Shaping an antibody Fv against pullulanase

A phenylalanine on a helix stands out among the many acidic side chains of this site on pullulanase from Bacillales. The binder is an antibody Fv with a heavy chain (HC) and a light chain (LC). However reasonable they look, the structures and binding effects here are computed, not measured.

Target sequence, possibly a single domain: MEIKEVKVDKIKDPFGILSGQRYEFLLNVEVDEEDELFTPSGLYVRVVYAAAAEGSDSRIVTHEIRERGTDKVLDFELEEEELAEFAAFCSAHVAESDKK

Starting design: VH: QVQLQQSGAELVRAGSSVKMSCKASGYTSKSHRTNWVKQRPGQGLEWIGYIYTSSGSTSYNEKFKGKTTLTVDRSSSTAYMQLRSLTSEDAAVYFCARRHRLYLPVSPSQLHSWGQGTTLTVSS VL: DIQMTQTTSSLSASLGDRVTISCRASQDISHYFNWYQQKPDGTVKLLIYYASSLYSGVPSRFSGSGSGTDYSLTISNLEHEDIATYFCQQSYRLPVTFGGGTKLEIK

The predicted pose of the binder on its target:
């Protein structure tokens, strides 16, 4: 998967099970070369973001750190502050997906 | 909670050295840049440099080479800054600050988290 | 080194006002530009990155704009908690450099 900066898609809920709209974000991210997470082909983060709905706040439902090229899910978690930053980013960019 | 806890205020004689600390807690990774920033009273902020916590690799603002030495204790996630040959120009508040380990490409040197600062007073 | 200039060192405004703080870089920095808030107790927080993107937890009354060498921070509907000094910072090239700060007071 080639990602310039961000890719956003709405997640379909044909059975109406989910509260509110869900979005899949693929976020281009970087890490210092000295970091144990460093991957020569690069990284991206997949985020499932749930937009605010009646009775619930917007939030990140799941996240994965992935290797570019292979799409392999790496066995690392986002830190609390990284999650908060990415949630704010997703919130700001929800309108981009709504144009589709 | 993620926190950067800095050591307490220092009063040190001109010509001496001082070593102050910045301890990270609440982080799951030890792979972070710890930046140091100087603020003199009534003045702006000056970036001193950073140290990479996991490897001890450093990058210094040329202005502060020769004045400062950055080190780490990897086992305790504590970064240190030593200032040598103190003068009145070194009296300031010194902050440590960290960038996230994973960052968006548009934010390569932003400082996400800041310590509370360490006040250094230099006596004649 | 890239010089960052905030020509206004202090600014006084009323609750509910809209204020704009300006910052100029000595060369084009292509939106690699951030704003920080330092409260009177010394606490520093990131407000805006990449010229216009709000950081997590920052109220929407803060906004950033600009390009090239000229950037600004706008605070709408001023509140008591907005009493602070605001610093700009370029993240285009090392060494990272900051503006001199603009102190905001509410009369």
């Amino acid at each position: 998967m080639e990602i310039k900066e961000v890719k956003v898609d709405k997640i379909k809920d044909p059975f109406g099970i989910l509260s509110g709209q869900r979005y899949e974000f693929l976020l281009n991210v970087e890490v210092d070369e000295e970091d144990e997470l460093f991957t020569p082909s690069g990284l991206y983060v997949r985020v499932v973001y749930a937009a605010a709905a009646e009775g619930s706040d917007s939030r990140i439902v799941t996240h994965e750190i992935r290797e570019r090229g292979t799409d392999k899910v790496l066995d690392f978690e986002l830190e609390e502050e990284e999650l908060a930053e990415f949630a704010a980013f997703c919130s700001a960019h929800v309108a981009e997906s709504d144009k589709k | 909670q993620v926190q950067l806890q800095q050591s307490g205020a220092e009063l040190v004689r001109a010509g001496s050295s001082v070593k102050m600390s910045c301890k990270a807690s609440g982080y799951t990774s030890k792979s972070h840049r710890t930046n140091w920033v100087k603020q003199r009273p009534g003045q702006g902020l000056e970036w001193i440099g950073y140290i990479y916590t996991s490897s001890g690799s450093t990058s210094y603002n040329e202005k502060f080479k020769g004045k400062t030495t950055l080190t780490v204790d990897r086992s305790s996630s504590t970064a240190y800054m030593q200032l040598r040959s103190l003068t009145s120009e070194d009296a300031a508040v010194y902050f440590c600050a960290r960038r996230h380990r994973l960052y968006l490409p548009v934010s390569p040197s932003q400082l996400h988290s800041w310590g509370q600062g360490t006040t250094l007073t230099v006596s004649s | 080194d890239i010089q960052m200039t905030q020509t206004t060192s202090s600014l006084s405004a009323s609750l509910g006002d809209r204020v704009t703080i300006s910052c100029r870089a000595s060369q084009d920095i292509s939106h690699y530009f951030n704003w920080y808030q330092q409260k009177p107790d010394g606490t520093v927080k990131l407000l805006i990155y990449y010229a216009s993107s709000l950081y997590s937890g920052v109220p929407s009354r803060f906004s950033g704009s600009g390009s090239g060498t000229d950037y600004s921070l706008t605070i709408s509907n001023l509140e008591h908690e907005d009493i602070a000094t605001y610093f700009c910072q370029q993240s285009y090239r090392l060494p990272v450099t900051f503006g001199g700060g603009t102190k905001l007071e509410i009369k």

Numbering runs sequentially along each chain rather than following an antibody scheme. Binder residues carry HC or LC, and all others belong to the target. Each step is made from, and compared with, the best design so far.

Step 1. What do HC Y52W, HC R101Q and HC Y103L do together?

Prediction: The predicted effect is strongly negative. In the starting design, HC Y52 hydrogen-bonds to D35, HC R101 forms a salt bridge with E82, and HC Y103 lies against E30 and V31. The variant cannot be placed reliably, so its contacts offer no explanation.

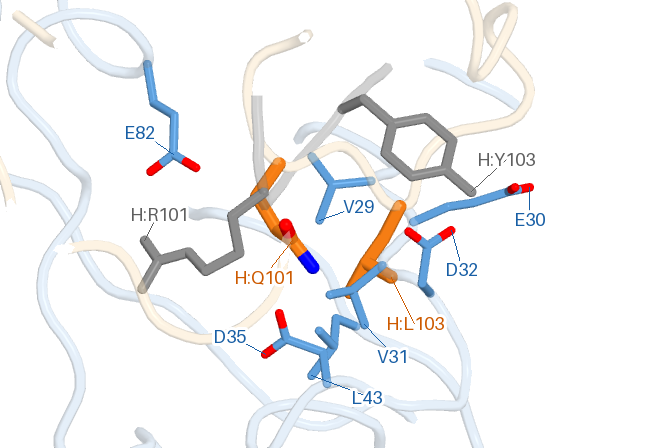
HC R101Q and HC Y103L laid onto the earlier pose near E30, V31, D35 and E82, with old side chains gray, new ones orange and target residues blue. Throughout, dashed lines are the polar contacts of just the one model drawn; the text counts only contacts that most of the models share.

Step 2. How does the design respond to HC H32Y, HC L102F and HC P105V?

Prediction: Computed binding goes up, and all three changes are carried forward. In CDR-H3, HC F102 keeps the leucine's contacts with L37 and I65, leaves V29, and reaches V31, L43 and L78, suggesting that the ring fills this hydrophobic pocket better. HC V105 gains a backbone hydrogen bond with strand residue N28, plausibly because valine has the amide hydrogen that proline lacks. HC Y32 loses the histidine's hydrogen bond to E79, while HC R101 switches its charge pairing from E82 to D35 and E36. No single change can take the credit.

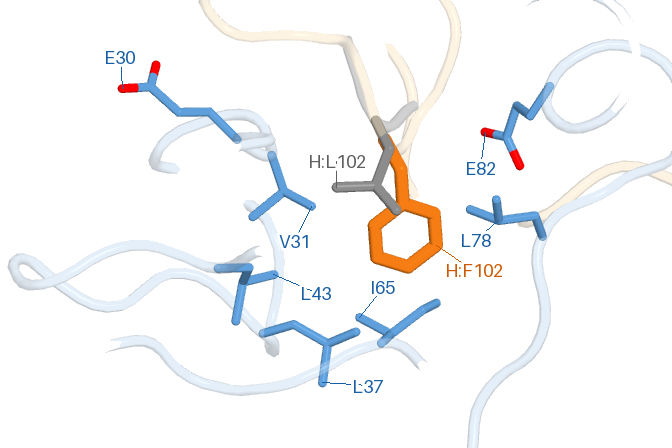
HC L102F among V31, L37, L43, I65 and L78.

Step 3. What follows from HC Y52K and HC H100K?

Prediction: The pair is expected to reduce affinity sharply. HC Y52 rests on the loop bearing D32, E34 and D35, and HC H100 hydrogen-bonds to helix residue E85. The lysines give no dependable pose, suggesting that positive charge alone cannot replace these rings, even beside acids.

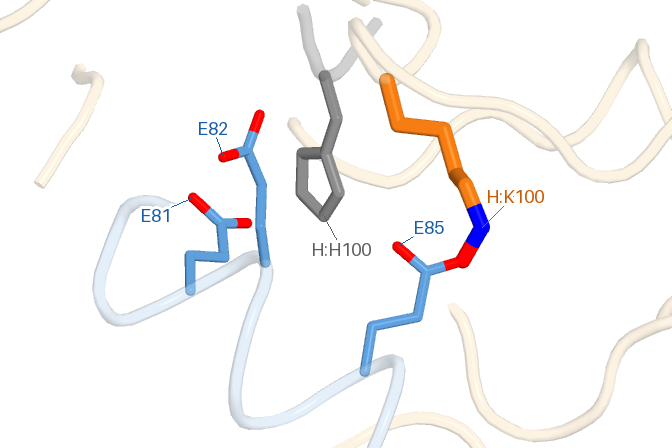
HC H100K beside E81, E82 and E85.

Step 4. What happens with HC Y103F and HC V105T?

Prediction: By the model, this variant is far less likely to bind. Its placement is uncertain, but phenylalanine lacks the hydroxyl with which HC Y103 bonds to E30, and threonine adds polarity where HC V105 meets V29. Either could matter.

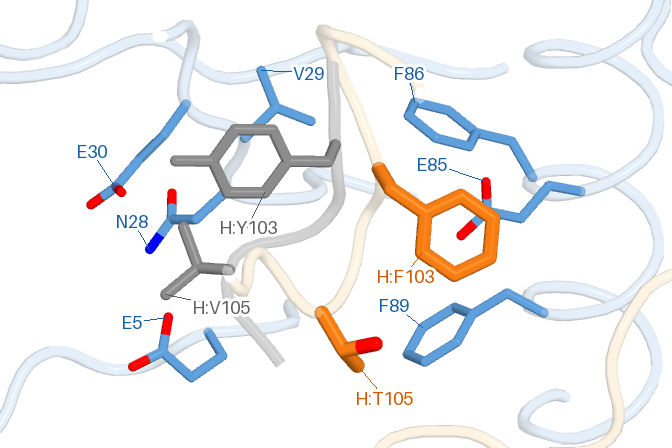
HC V105T and HC Y103F laid onto the earlier pose near N28, V29 and E30.

Step 5. How do HC Y103I and HC L104I fare?

Prediction: They are predicted to be highly deleterious. HC Y103 pairs its backbone with that of E30, and HC L104 sits against L27, F86 and F89. No clear pose emerges, though branching close to the backbone may distort this stretch of loop.

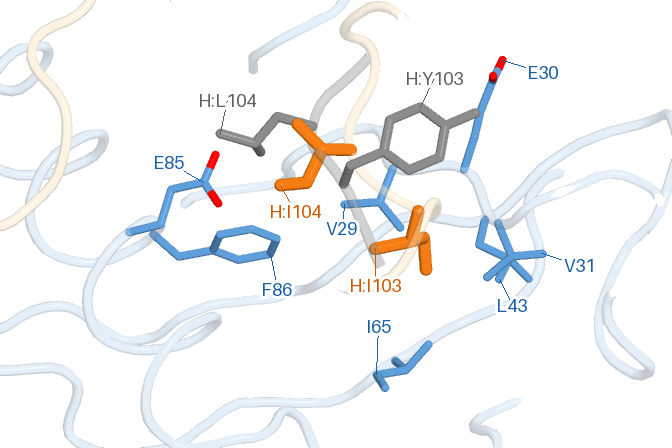
HC Y103I and HC L104I overlaid on the earlier pose near E30, V31 and F86.

Step 6. What is the effect of HC R101Q with LC Y49F?

Prediction: The predicted effect is negative. HC Q101 keeps the backbone bond to E82, but a hydrogen bond to D35 replaces the salt bridges with D35 and E36. LC F49 loses the tyrosine's contact with F89. Lost charge pairing is a likely cause, although the changes are not separated.

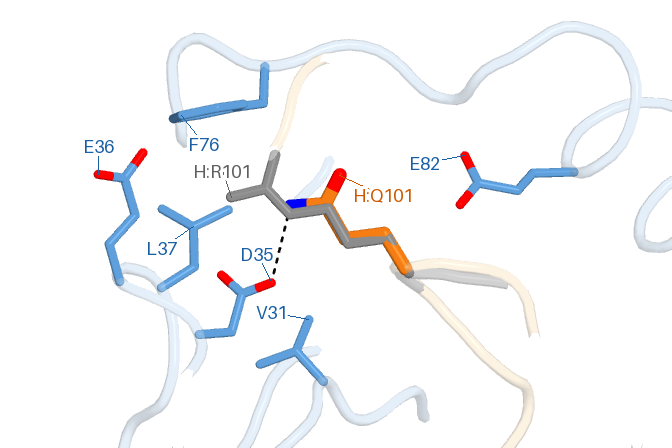
HC R101Q beside D35, E36, L37 and E82.

Step 7. What comes of HC Y52W, HC Y103K and HC L104I?

Prediction: Computed binding goes down steeply. HC W52 gives up D35, HC I104 gives up L27, and the unchanged HC F102 loses L43. HC K103 keeps its backbone bond and forms a salt bridge with E30, which apparently cannot offset the looser packing.

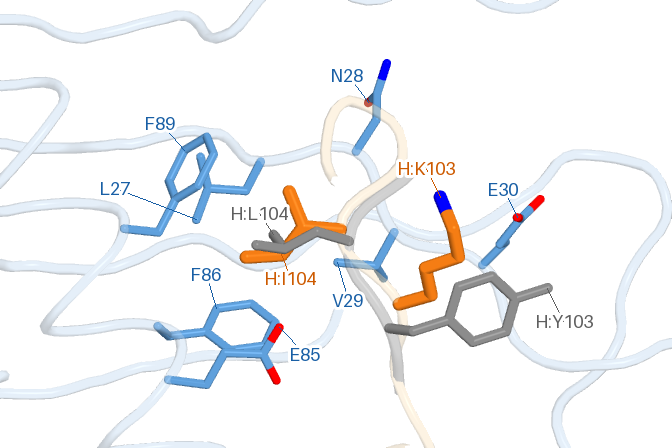
HC L104I and HC Y103K with L27, E30, F86 and F89.

Step 8. And what of HC Y52W, HC Y103G and HC L104I?

Prediction: This set is expected to reduce affinity greatly. Glycine removes the ring that lies on E30 and V31 and may make the loop too flexible. Without a trustworthy pose, that remains a guess.

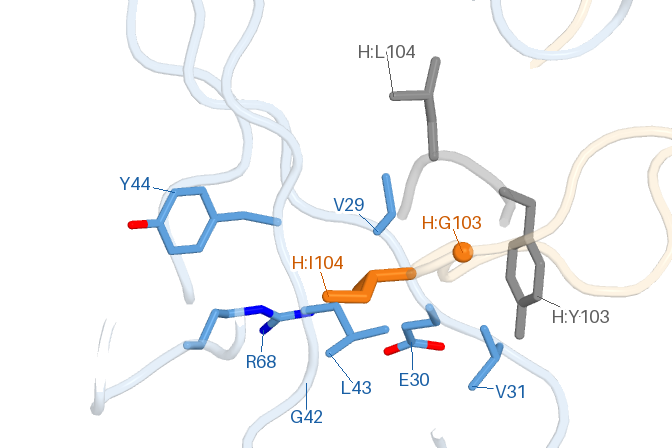
HC L104I and HC Y103G laid onto the earlier pose near V29, E30 and V31.

Step 9. What do HC F102I and HC Y103I bring?

Prediction: The model makes the variant much less likely to bind. Both the ring in the L37 pocket and the ring against E30 are gone. Isoleucine may be the wrong shape despite being hydrophobic, but the new contacts are too uncertain to tell.

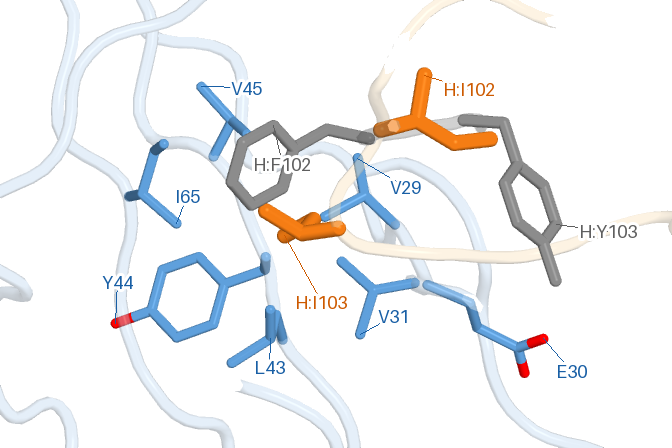
HC F102I and HC Y103I overlaid on the earlier pose near E30, V31, L43 and I65.

Step 10. How do HC Y27N and HC Y52L affect the design?

Prediction: They are predicted to be deleterious. HC N27 only grazes E79, where the tyrosine made firm contact, and HC L52 keeps D32 but loses E34 and D35. Both smaller side chains seem to cover less of the acidic loops.

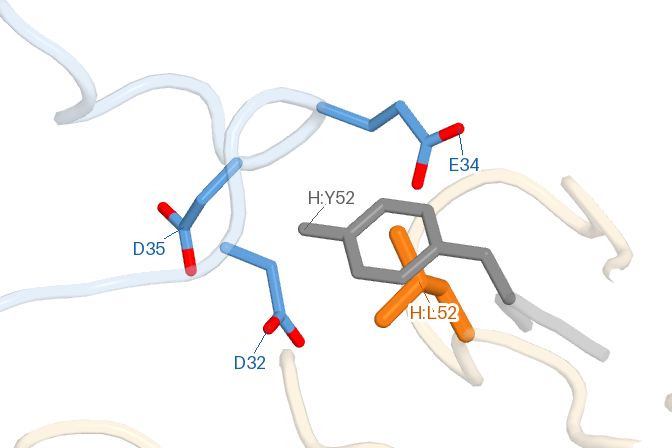
HC Y52L beside D32, E34 and D35.

Step 11. What results from HC H100K, HC L104A and HC H112R?

Prediction: The predicted effect is very negative, and the pose is unreliable. Alanine is probably too short to span L27, F86 and F89 as HC L104 does. The histidine bonded to E85, HC H100, is also replaced, whereas HC H112 has little contact to lose.

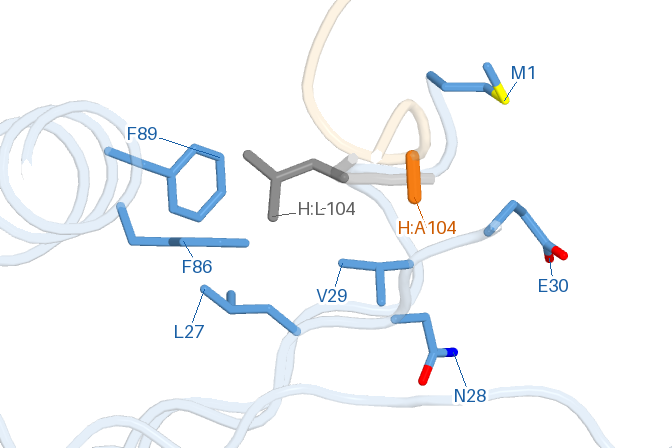
HC L104A near L27, F86 and F89.

Step 12. What happens when HC Y27W accompanies HC Y103F?

Prediction: Computed binding drops a long way, leaving no convincing pose. Tryptophan adds bulk beside E79, and, as in step 4, the hydroxyl that bonds to E30 disappears. The repetition suggests that this hydroxyl matters, though neither step isolates it.

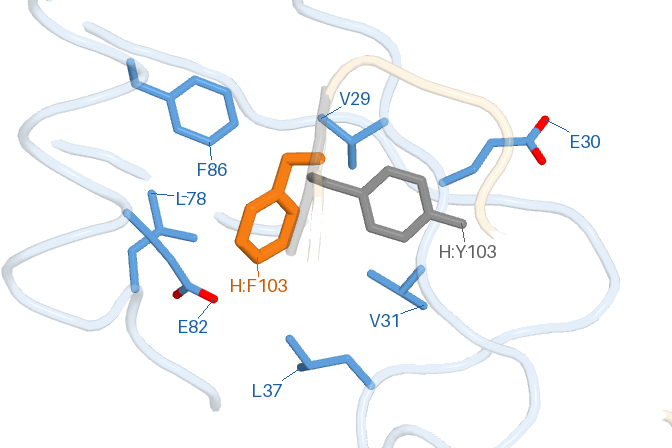
HC Y103F near V29, E30 and V31.

Step 13. How do HC R101D, HC L104W and HC V105H turn out?

Prediction: The trio is predicted to be severely deleterious. No pose can be trusted, but aspartate would plausibly repel D35 and E36, the arginine's partners. The bulkier rings may also crowd the surfaces around F86 and N28.

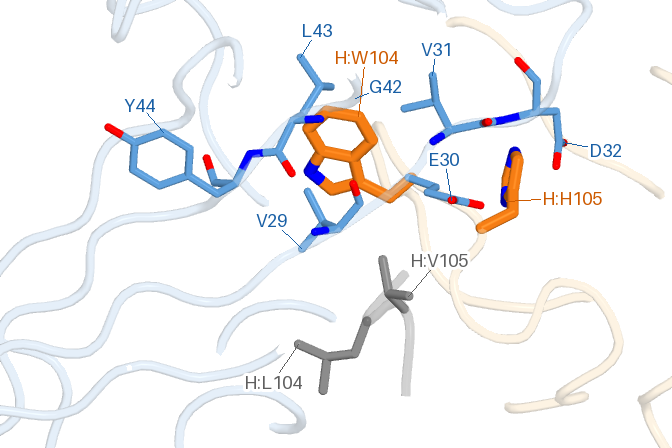
HC L104W and HC V105H laid onto the earlier pose near V29, E30, V31 and L43.

Step 14. What is expected of HC T28E, HC Y50I and HC L104I?

Prediction: A large reduction in affinity is expected, with no reliable placement. HC T28 and HC Y50 only brush the target, so suspicion falls on reshaping the well-packed HC L104. However, the new glutamate could also repel E79.

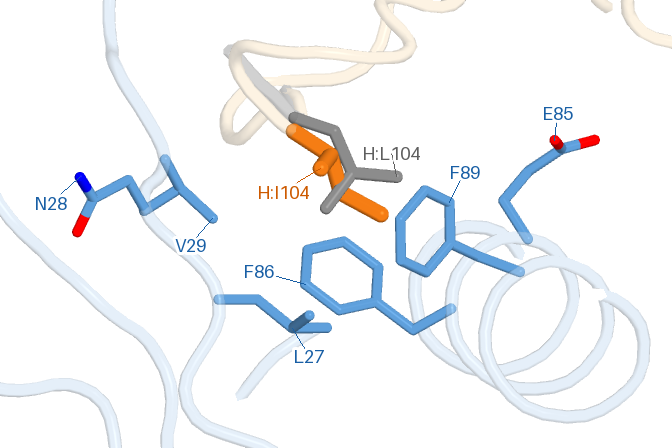
HC L104I beside L27, F86 and F89.

Step 15. What do HC Y50G and HC Y52N do?

Prediction: The variant is less likely to bind, by the model. HC G50 makes no lasting contact, and HC N52 trades packing across D32, E34 and D35 for a hydrogen bond to D32. New contacts from HC S55 to E34 and from LC Y49 to E85 apparently do not make up for the missing rings.

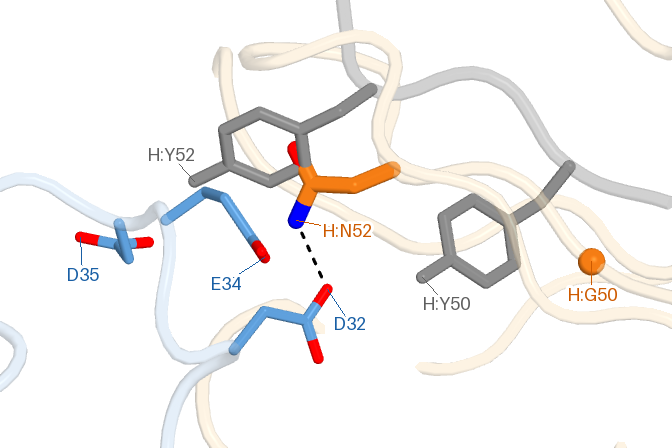
HC Y52N and HC Y50G near D32, E34 and D35.

Step 16. How does the design take HC R99H, HC H100P and HC F102I?

Prediction: Computed binding goes down. HC H99 lacks the arginine's salt bridge with D32, and HC P100 loses the hydrogen bond to E85 along with its helix packing. HC I102 stays in the pocket and gains V29 but no longer reaches L37 or L43. Any of these losses could contribute.

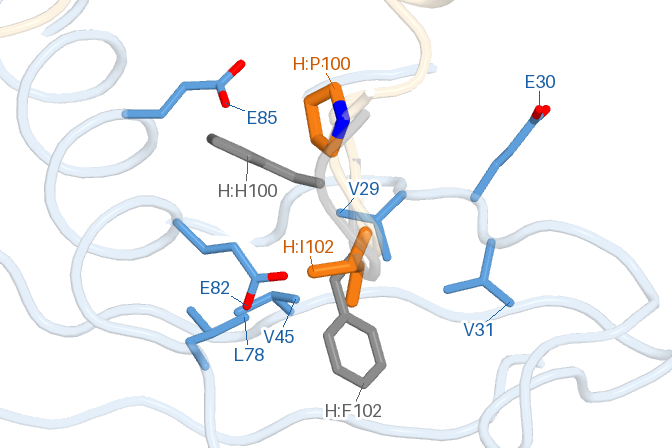
HC F102I and HC H100P with V29, V31, L78, E82 and E85.

Step 17. What follows from HC Y52W with LC H31I?

Prediction: The pair is expected to enhance affinity greatly, and both changes are carried forward. LC H31 has no stable contact, whereas LC I31 lies along the helix against F89, A92, H93 and E96, a patch that plausibly suits a nonpolar side chain. The pose shifts, and HC W52 meets V31 and D32, leaving E34 and D35. Meanwhile D32 exchanges salt bridges with HC R33 and HC R99 for hydrogen bonds with HC S54 and HC S55. Neither change is tested alone, but the poor predictions with tryptophan in steps 1, 7 and 8 may reflect its companions.

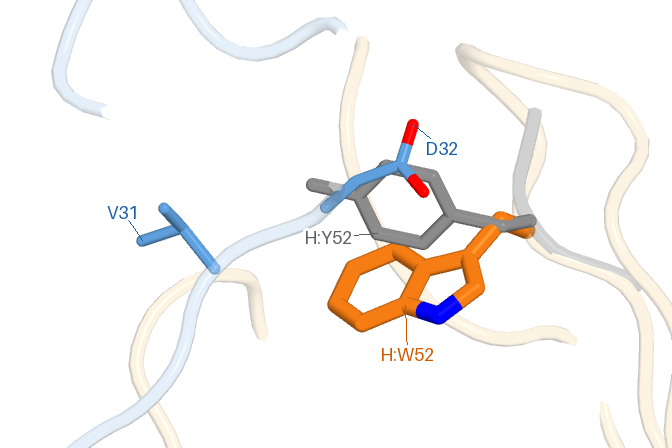
HC Y52W beside V31 and D32, with the old binder laid onto the new pose.

Step 18. What comes of HC Y27H, HC Y103K and HC V105N?

Prediction: The predicted effect is strongly negative. Both backbone bonds, to E30 and N28, survive, yet HC N105 loses the valine's packing against I3, N28, V29 and E30. HC K103 again forms a salt bridge with E30, and HC H27 loses only faint contacts. Elsewhere, HC R98 parts from E81, HC H112 from E85 and LC I31 from H93. Backbone pairing seems insufficient without side-chain fit.

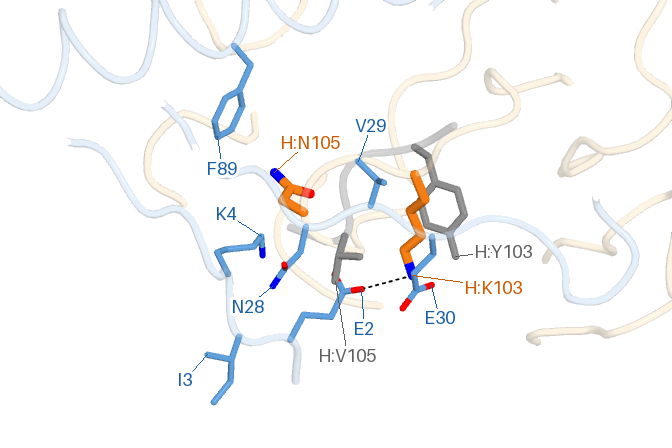
HC V105N and HC Y103K near I3, N28, V29 and E30.

The best design overall comes from step 17 and is predicted to bind far better than the start. It carries HC H32Y, HC Y52W, HC L102F, HC P105V and LC H31I.

Final design: VH: QVQLQQSGAELVRAGSSVKMSCKASGYTSKSYRTNWVKQRPGQGLEWIGYIWTSSGSTSYNEKFKGKTTLTVDRSSSTAYMQLRSLTSEDAAVYFCARRHRFYLVVSPSQLHSWGQGTTLTVSS VL: DIQMTQTTSSLSASLGDRVTISCRASQDISIYFNWYQQKPDGTVKLLIYYASSLYSGVPSRFSGSGSGTDYSLTISNLEHEDIATYFCQQSYRLPVTFGGGTKLEIK

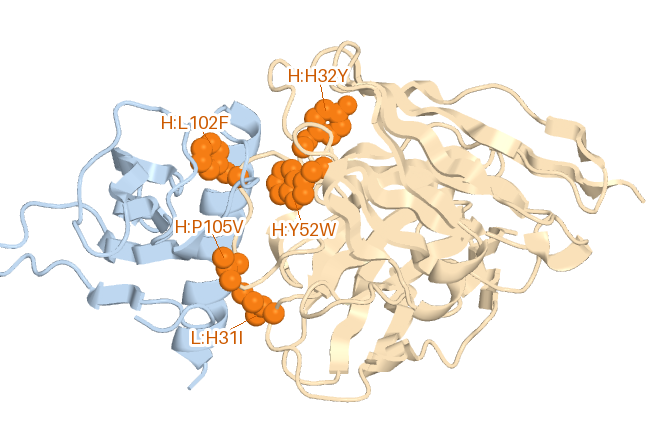
The whole final complex, with the target pale blue, the binder pale orange and the side chains that differ from the start as orange spheres.

The predictions favor a binder that fits the hydrophobic patches within this acidic site, chiefly through CDR-H3. That means phenylalanine at HC 102 for the pocket around L37 and I65, tyrosine at HC 103 for E30, leucine at HC 104 for L27, F86 and F89, and valine at HC 105 to pack against the strand and pair with N28. Around this core, they favor histidine at HC 100 for E85, arginine at HC 101 for D35 and E36, a large aromatic at HC 52, and a nonpolar side chain at LC 31 against the helix.

They disfavor replacing HC Y103, reshaping HC L104, making HC 105 polar, removing the positive charge at HC 101, and trading packed rings for lysines simply because the target is acidic. Since every step combines changes, each preference for a single position is an inference.